The target was the Peptidase M15A C-terminal domain-containing protein.

Target sequence: MKTKDSSVETKFHPLLTSLLFSFDAMYRKWGGEITITSGSEHTTRHGKTSLHYATPACAVDTRIWDVIVSKGSLAGTIIHAQEQYEALLVMRDLFCKREGIPSSWIDVILEKDHIHTEYQPKREGS

Starting binder sequence: WRWEDEDDDEDDEERKELFRMLRKLLDRAFDDFTDASASSASGSDKSKKKSRRKSRSNLIAFAEFAGDVIAALIKEPRKRMKEEE

Predicted complex (target, then binder):
Amino acid sequence: MKTKDSSVETKFHPLLTSLLFSFDAMYRKWGGEITITSGSEHTTRHGKTSLHYATPACAVDTRIWDVIVSKGSLAGTIIHAQEQYEALLVMRDLFCKREGIPSSWIDVILEKDHIHTEYQPKREGS
Amino acid sequence: WRWEDEDDDEDDEERKELFRMLRKLLDRAFDDFTDASASSASGSDKSKKKSRRKSRSNLIAFAEFAGDVIAALIKEPRKRMKEEE
Repeated sequence: MKTKDSSVETKFHPLLTSLLFSFDAMYRKWGGEITITSGSEHTTRHGKTSLHYATPACAVDTRIWDVIVSKGSLAGTIIHAQEQYEALLVMRDLFCKREGIPSSWIDVILEKDHIHTEYQPKREGS
Repeated sequence: WRWEDEDDDEDDEERKELFRMLRKLLDRAFDDFTDASASSASGSDKSKKKSRRKSRSNLIAFAEFAGDVIAALIKEPRKRMKEEE
């Protein structure tokens, strides 16, 4: 797991950090890694109530560039942004099950240039 | 009209169905794995943190397995419904 550059800050809520490690394990199996493109750093790109600006940050953006499987009998398989997104939805569900939290507390959203993942605990029935 | 959907929309529908089935299969396999391993059988609120730590180790291994399964399914040749000619 890495950041795209030194401008990205990674002061995340511990649960979001743990989720990212689970995501990264999947990417590393493909021969890539999670690349964080936006985290806790102060920018004007997000709305003022953005979970990127929570303390600690409860949102993260990750790179969606094609991943080319580099290992094993599946080497050469190209994993596009849509498949990355679907894969992260699967991992979000498994992670929430193991943590004992509802899947609705973690949103994984495919955007034009990245996948946005956010952790927002909700009251029952929300 | 109905045929114009088949070139890309059928591939998208097949991909969506594939991931939907995969999600169900991995969820069931994960439940069976954790229940059979007895790590969740001793459920008490006080021991949940230890169970989570062991289950988190299992989740990382399962994430690696899920990565292999997903890559294999993506490599599978796409079927395209061809109109009867």

All structures and outcomes described here were predicted computationally, and none was tested in the laboratory.

## Step 1: A63Y and E64D

In the binder's second helix, A63Y added an aromatic ring and E64D shortened an acidic side chain. The starting design, the initial baseline, had no reliable placement on the target, so neither old residue had assignable contacts. The calculation disfavored the pair, and it was dropped. The variant could not be placed either, leaving no structural explanation.

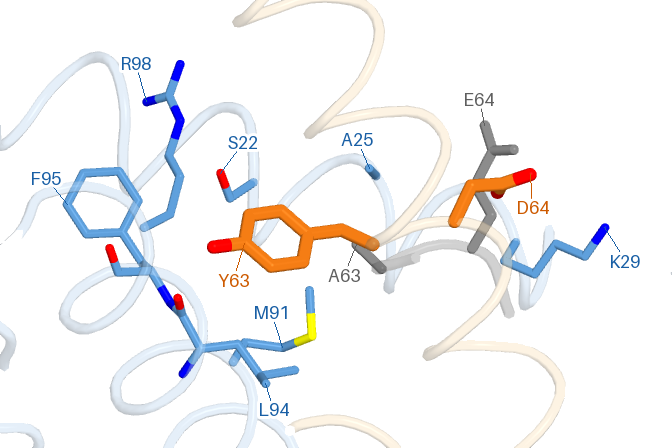
A63Y and E64D near target residues including Ser22, Lys29 and Met91, with old side chains gray, new ones orange and target residues blue. Here and below, any dashes link polar atoms that lie close in one sampled model; the description keeps to bonds found in a majority of the models.

## Step 2: F19Y, T34F and I60T

F19Y and T34F altered the first helix, and I60T made the second more polar. None of the old residues had known partners. Predicted affinity was lower, so the baseline stood. With the binding geometry still unresolved, no single mutation could be blamed.

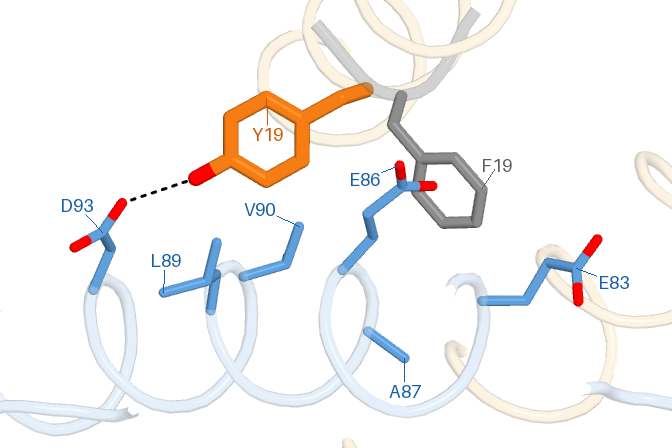
F19Y with target residues including Glu83, Glu86, Ala87 and Val90.

## Step 3: S55K and R56M

S55K and R56M moved a positive charge one position back along the second helix, where the original contacts were unknown. The calculation was essentially indifferent, and neither mutation was kept. The binder still lacked a dependable position on the target.

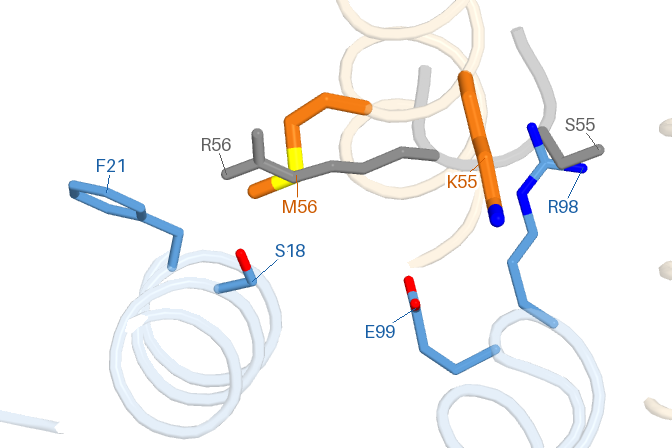
S55K and R56M with target Ser18, Phe21, Arg98 and Glu99.

## Step 4: F19W

F19W enlarged the ring of binder Phe19, a first-helix residue with no established contacts. This mutation was predicted to stabilize the complex and entered the baseline. The binder now adopted a credible pose, with Trp19 against target Glu83, Glu86 and Ala87. The broad indole probably covered the alanine and the glutamates' hydrocarbon stems better than a single ring could.

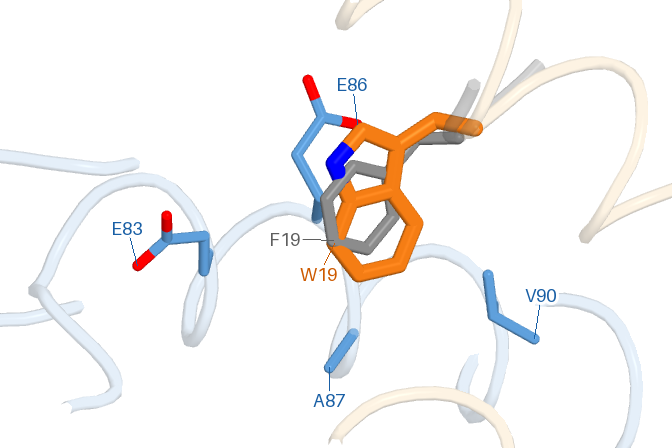
F19W beside target Glu83, Glu86, Ala87 and Val90.

## Step 5: S37V and L59F

S37V replaced a first-helix serine with no persistent target contact. L59F replaced a second-helix leucine lying against target Ser22, Met91, Phe95 and Arg98. Predicted affinity was higher, and both were carried forward.

Binder Phe59 kept those neighbors and also reached target Leu94, while binder Val37 stayed uninvolved. Binder Leu26 and Ile74 lost touch with target Val90 and Thr77, respectively. Fuller coverage of a largely hydrophobic patch by the ring was a plausible reason for the gain, although L59F was not tested alone.

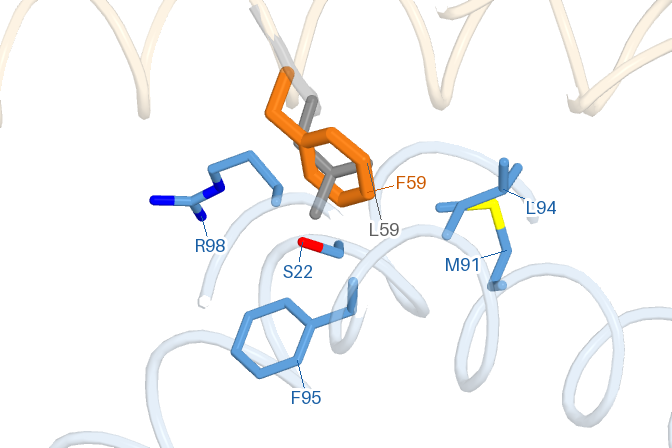
L59F among target Ser22, Met91, Leu94, Phe95 and Arg98.

## Step 6: A72K and M81K

A72K and M81K put lysines in place of binder Ala72, which touched target Leu74, and binder Met81, which had no regular partner from its place in the third helix. Predicted affinity hardly moved, and the baseline was retained. Binder Lys72 still met Leu74, perhaps because its hydrocarbon stem could stand in for alanine. Binder Lys81 found no partner, and binder Phe62 lost contact with target Leu94.

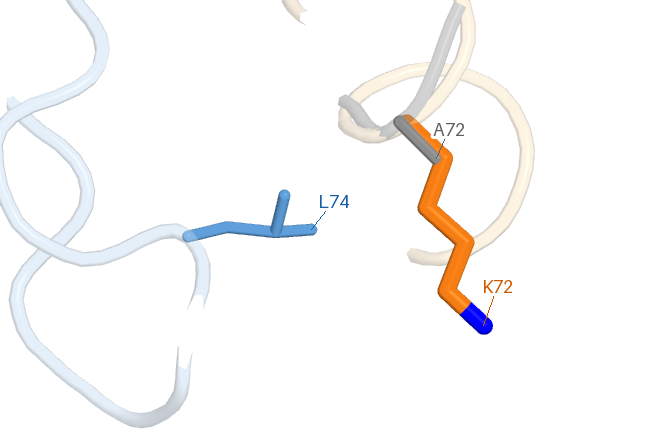
A72K beside target Leu74.

## Step 7: R15L, L22W and A72I

R15L removed an arginine that rested on target Gln82 and formed a salt bridge with Glu86. L22W enlarged a first-helix residue without lasting target contacts, and A72I enlarged the alanine next to target Leu74. The set was predicted to destabilize the complex greatly and was discarded. No reliable pose remained. Losing the charge pair may have mattered, but so may crowding by either larger side chain.

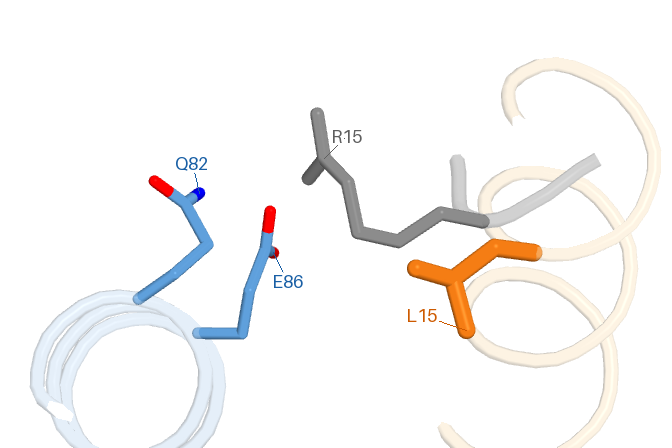
R15L with target Gln82 and Glu86.

## Step 8: L22I, F30L and S55R

This step combined L22I, F30L and S55R. Binder Leu22 had no consistent partner, Phe30 in the first helix lay against target Leu94, Lys97 and Arg98, and binder Ser55 only grazed Arg98. The calculation favored the combination, which became the baseline.

Binder Ile22 stayed off the interface, and Leu30 retained target Leu94 and Lys97. Binder Arg55 lay along target Arg98 and made a backbone hydrogen bond with it, despite their like charges. Binder Leu26 gained target Leu94, while binder Asp68 and Ile74 lost packing against target Lys29 and Ile79, respectively. The new contacts may have outweighed the repulsion, but the mutations' contributions could not be separated.

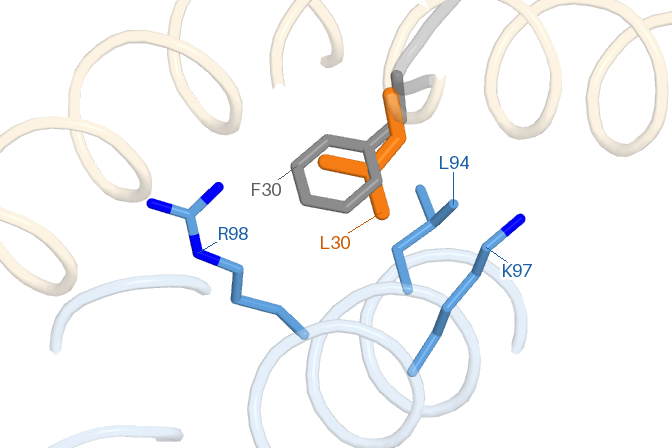
F30L beside target Leu94, Lys97 and Arg98.

## Step 9: D9E and D11K

D9E lengthened one aspartate early in the first helix, and D11K reversed the charge of another. Neither had engaged the target. Predicted affinity was about the same, so they were not kept. Binder Asp27 picked up contact with target Lys97, but the mutated residues probably lay too far away to matter.

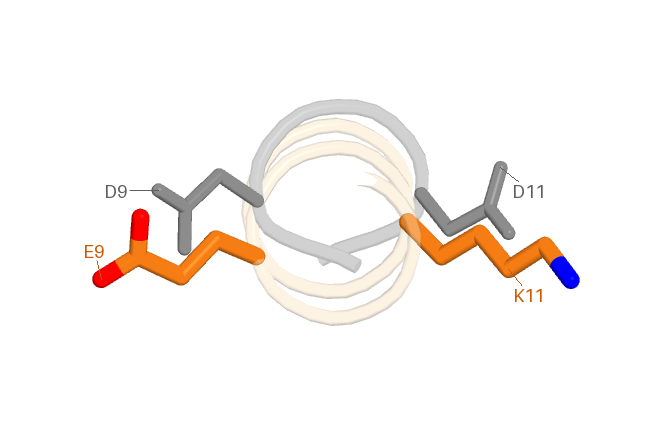
D9E and D11K, with no target residue near enough to show.

## Step 10: E64Q

E64Q neutralized binder Glu64, which leaned on target Lys29. The calculation showed no real preference, and glutamate stayed. Gln64 made the same contact, suggesting that the negative charge contributed little here.

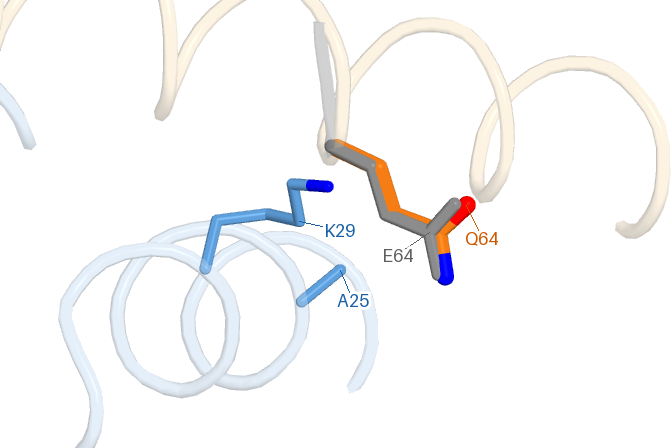
E64Q with target Ala25 and Lys29.

## Step 11: A38D

A38D placed a negative charge at binder Ala38, a first-helix position without sustained target contact. The predicted stability of the complex was much the same, and the baseline held. The aspartate also found no partner, which likely explained the lack of effect.

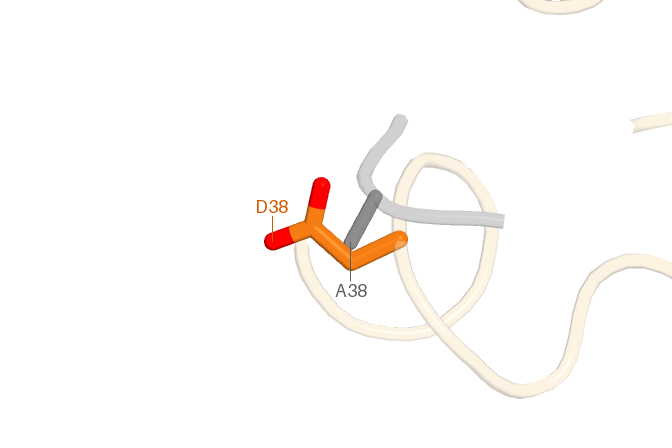
A38D, with no target residue within drawing distance.

## Step 12: R23Q and R55Q

R23Q removed a first-helix arginine that touched target Val90 and formed a salt bridge with Asp93. R55Q removed the arginine lying along target Arg98. Predicted affinity was little changed, and both arginines remained in the baseline.

Binder Gln23 rested on Val90 and Asp93 without the salt bridge, binder Gln55 only brushed Arg98, and binder Asp27 gained target Lys97. Neither arginine appeared essential, though relief of repulsion near Arg98 could have masked a loss.

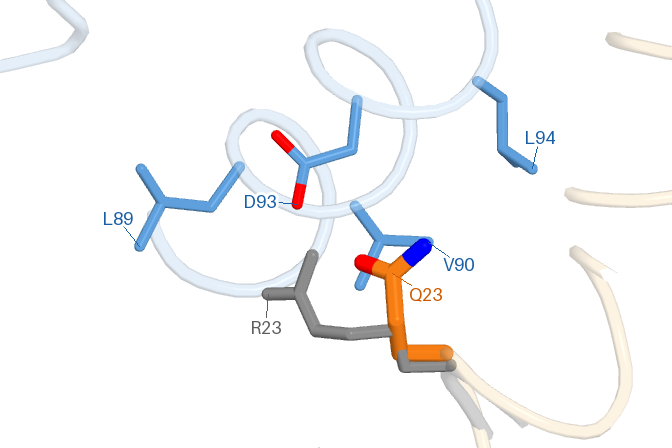
R23Q with target Leu89, Val90, Asp93 and Leu94.

## Step 13: R56K

R56K exchanged binder Arg56, which then had no stable target contact, for another basic residue. It was neither favored nor disfavored by the calculation and was left out. Lys56 made only a glancing contact with target Arg98, presumably too little to count.

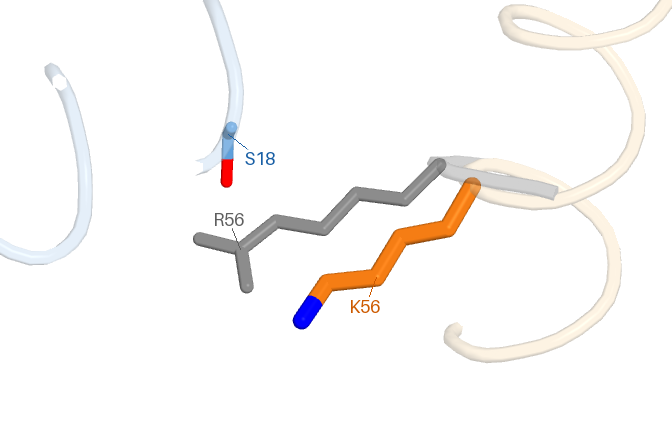
R56K near target Ser18.

## Step 14: E13K and E64Q

E13K reversed a first-helix charge that had no target partner, while E64Q again altered the glutamate against target Lys29. Predicted affinity stayed roughly level, and neither was adopted. Binder Lys13 remained unengaged and Gln64 preserved its contact, again suggesting that an amide served as well as an acid.

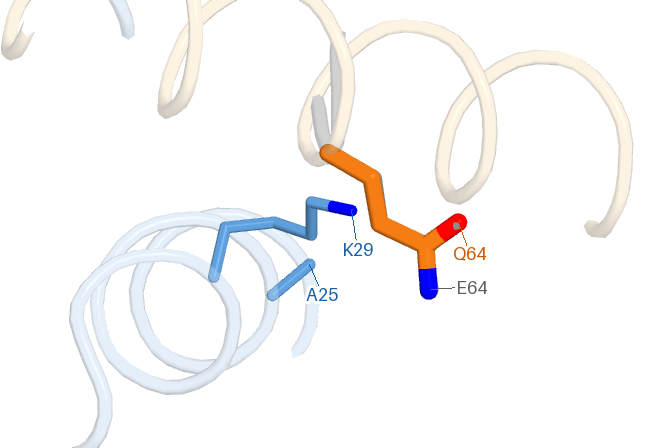
E64Q beside target Ala25 and Lys29.

## Step 15: W19Y, N58E and F59L

W19Y shrank the ring that now covered target Glu83, Glu86, Ala87 and Val90. N58E added charge at a second-helix position outside the interface, and F59L removed the ring among target Ser22, Met91, Leu94, Phe95 and Arg98. Predicted affinity was far lower, and the baseline was kept.

The binder could no longer be placed with confidence. Shrinking both aromatic anchors was a likely cause, consistent with steps 4 and 5, although the new glutamate could also have contributed.

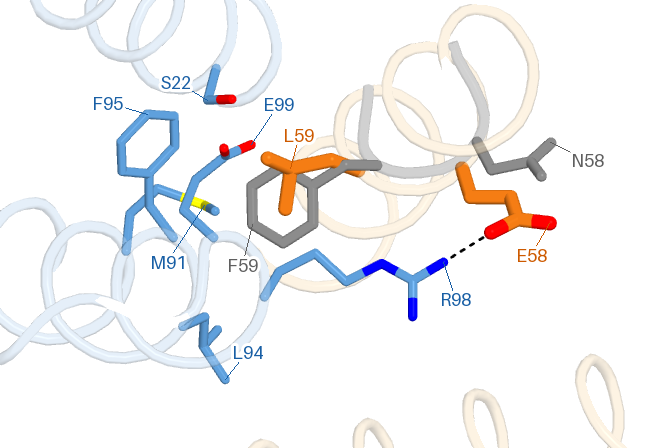
F59L and N58E with target residues including Met91, Leu94, Phe95 and Arg98.

## Step 16: A38D, A61K and A72K

A38D, A61K and A72K replaced binder alanines with charged residues. Only Ala72 had regularly touched the target, at Leu74. Together they were predicted to stabilize the complex, and all three were carried forward.

Binder Asp38 skimmed target Arg98, binder Lys72 skimmed target Leu74, and binder Lys61 had no partner. Elsewhere, binder Ile60 gained target Ser22, and binder Lys75 hydrogen-bonded to the backbone of target Ile78. Binder Asp68 traded its salt bridge with target Lys29 for packing, and binder Trp19 lost target Glu83.

A small shift of the whole interface may have been responsible, since the new side chains' own contacts explained little. A38D alone and A72K with M81K had been neutral, but that did not isolate A61K as the cause.

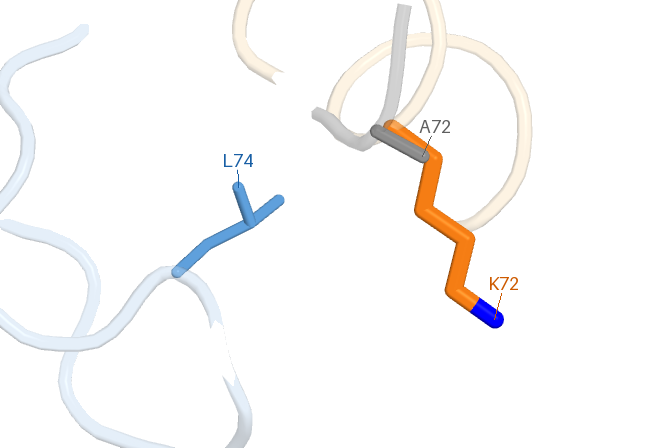
A72K next to target Leu74.

## Step 17: S39A, P77L and R78H

S39A changed the first helix, while P77L and R78H changed the loop after the second. None of the old residues had a lasting target contact. The calculation rated the variant about even with the baseline, and it was set aside.

Of the new residues, only His78 engaged, touching and hydrogen-bonding to target Glu83. Binder Ile70 and Ile74 gained target Val90 and Ile79, respectively. Binder Lys75 left Ile79 and moved its hydrogen bond to the backbone of target Ser73, while binder Glu64 lost target Lys29. The gains and losses may have cancelled.

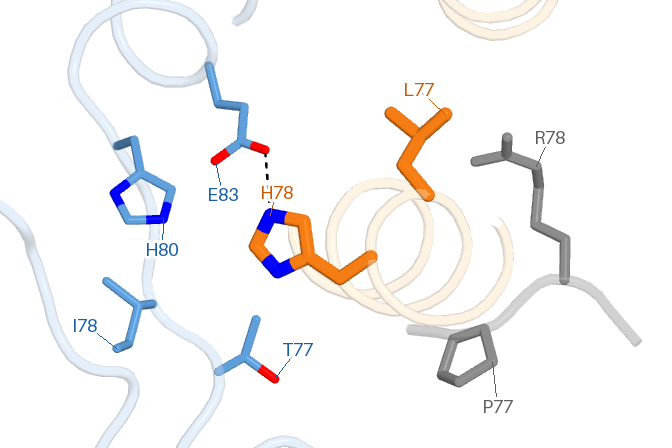
R78H and P77L near target Thr77, Ile78, His80 and Glu83, with the old binder overlaid on the new pose.

## Step 18: D27T, S51A and E64Q

D27T removed a first-helix aspartate that now lay against target Lys97 and formed a salt bridge with it. S51A changed an unengaged second-helix serine, and E64Q changed the glutamate beside target Lys29. Predicted affinity was similar, so the baseline remained.

Binder Thr27 still touched Lys97, binder Ala51 had no partner, and Gln64 shifted to target Ala25. Binder Arg55 also lost a salt bridge with target Glu99. These charge pairs therefore seemed dispensable, unless other changes compensated.

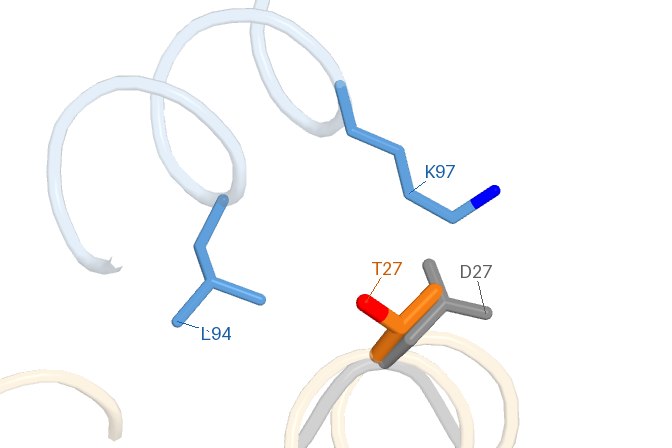
D27T with target Leu94 and Lys97.

## The resulting design

The best design came from step 16 and carried F19W, L22I, F30L, S37V, A38D, S55R, L59F, A61K and A72K. Its predicted affinity was far higher than that of the start, and its interface was modelled with confidence.

Final binder sequence: WRWEDEDDDEDDEERKELWRMIRKLLDRALDDFTDAVDSSASGSDKSKKKSRRKRRSNFIKFAEFAGDVIAKLIKEPRKRMKEEE

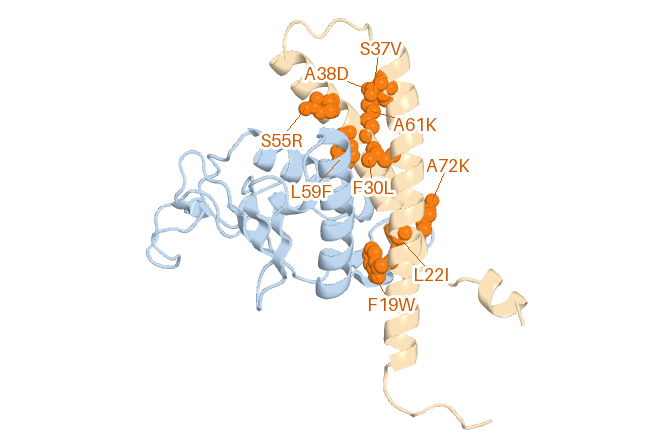
The whole final complex, with the target pale blue, the binder pale orange and side chains that differ from the start as orange spheres.

The predictions favored large aromatic side chains at binder positions 19 and 59. Tryptophan at 19, the only mutation to help on its own, ended up over target Glu86, Ala87 and Val90. Phenylalanine at 59 occupied the patch around target Met91, Leu94 and Phe95. Nonpolar binder residues supported them, with Leu26, Leu30 and Phe62 meeting target Leu94, and the small binder Ala63 fitting against target Ser22 and Met91.

Around this core, the modelled interface paired binder Arg23 with target Asp93, binder Asp27 and Asp31 with target Lys97, binder Arg55 and Arg56 with target Glu99, and binder Lys75 with target Glu83. Neutral polar side chains were tolerated at binder positions 23, 27, 55 and 64, so charge there appeared less critical.

The calculation disfavored the combinations that put tyrosine at binder position 19, placed tyrosine at 63 beside aspartate at 64, or removed Arg15 while adding bulk at 22 and 72, although none of those mutations was isolated. Overall, the predictions favored keeping tryptophan at 19 and phenylalanine at 59, with close nonpolar packing around them and a polar rim.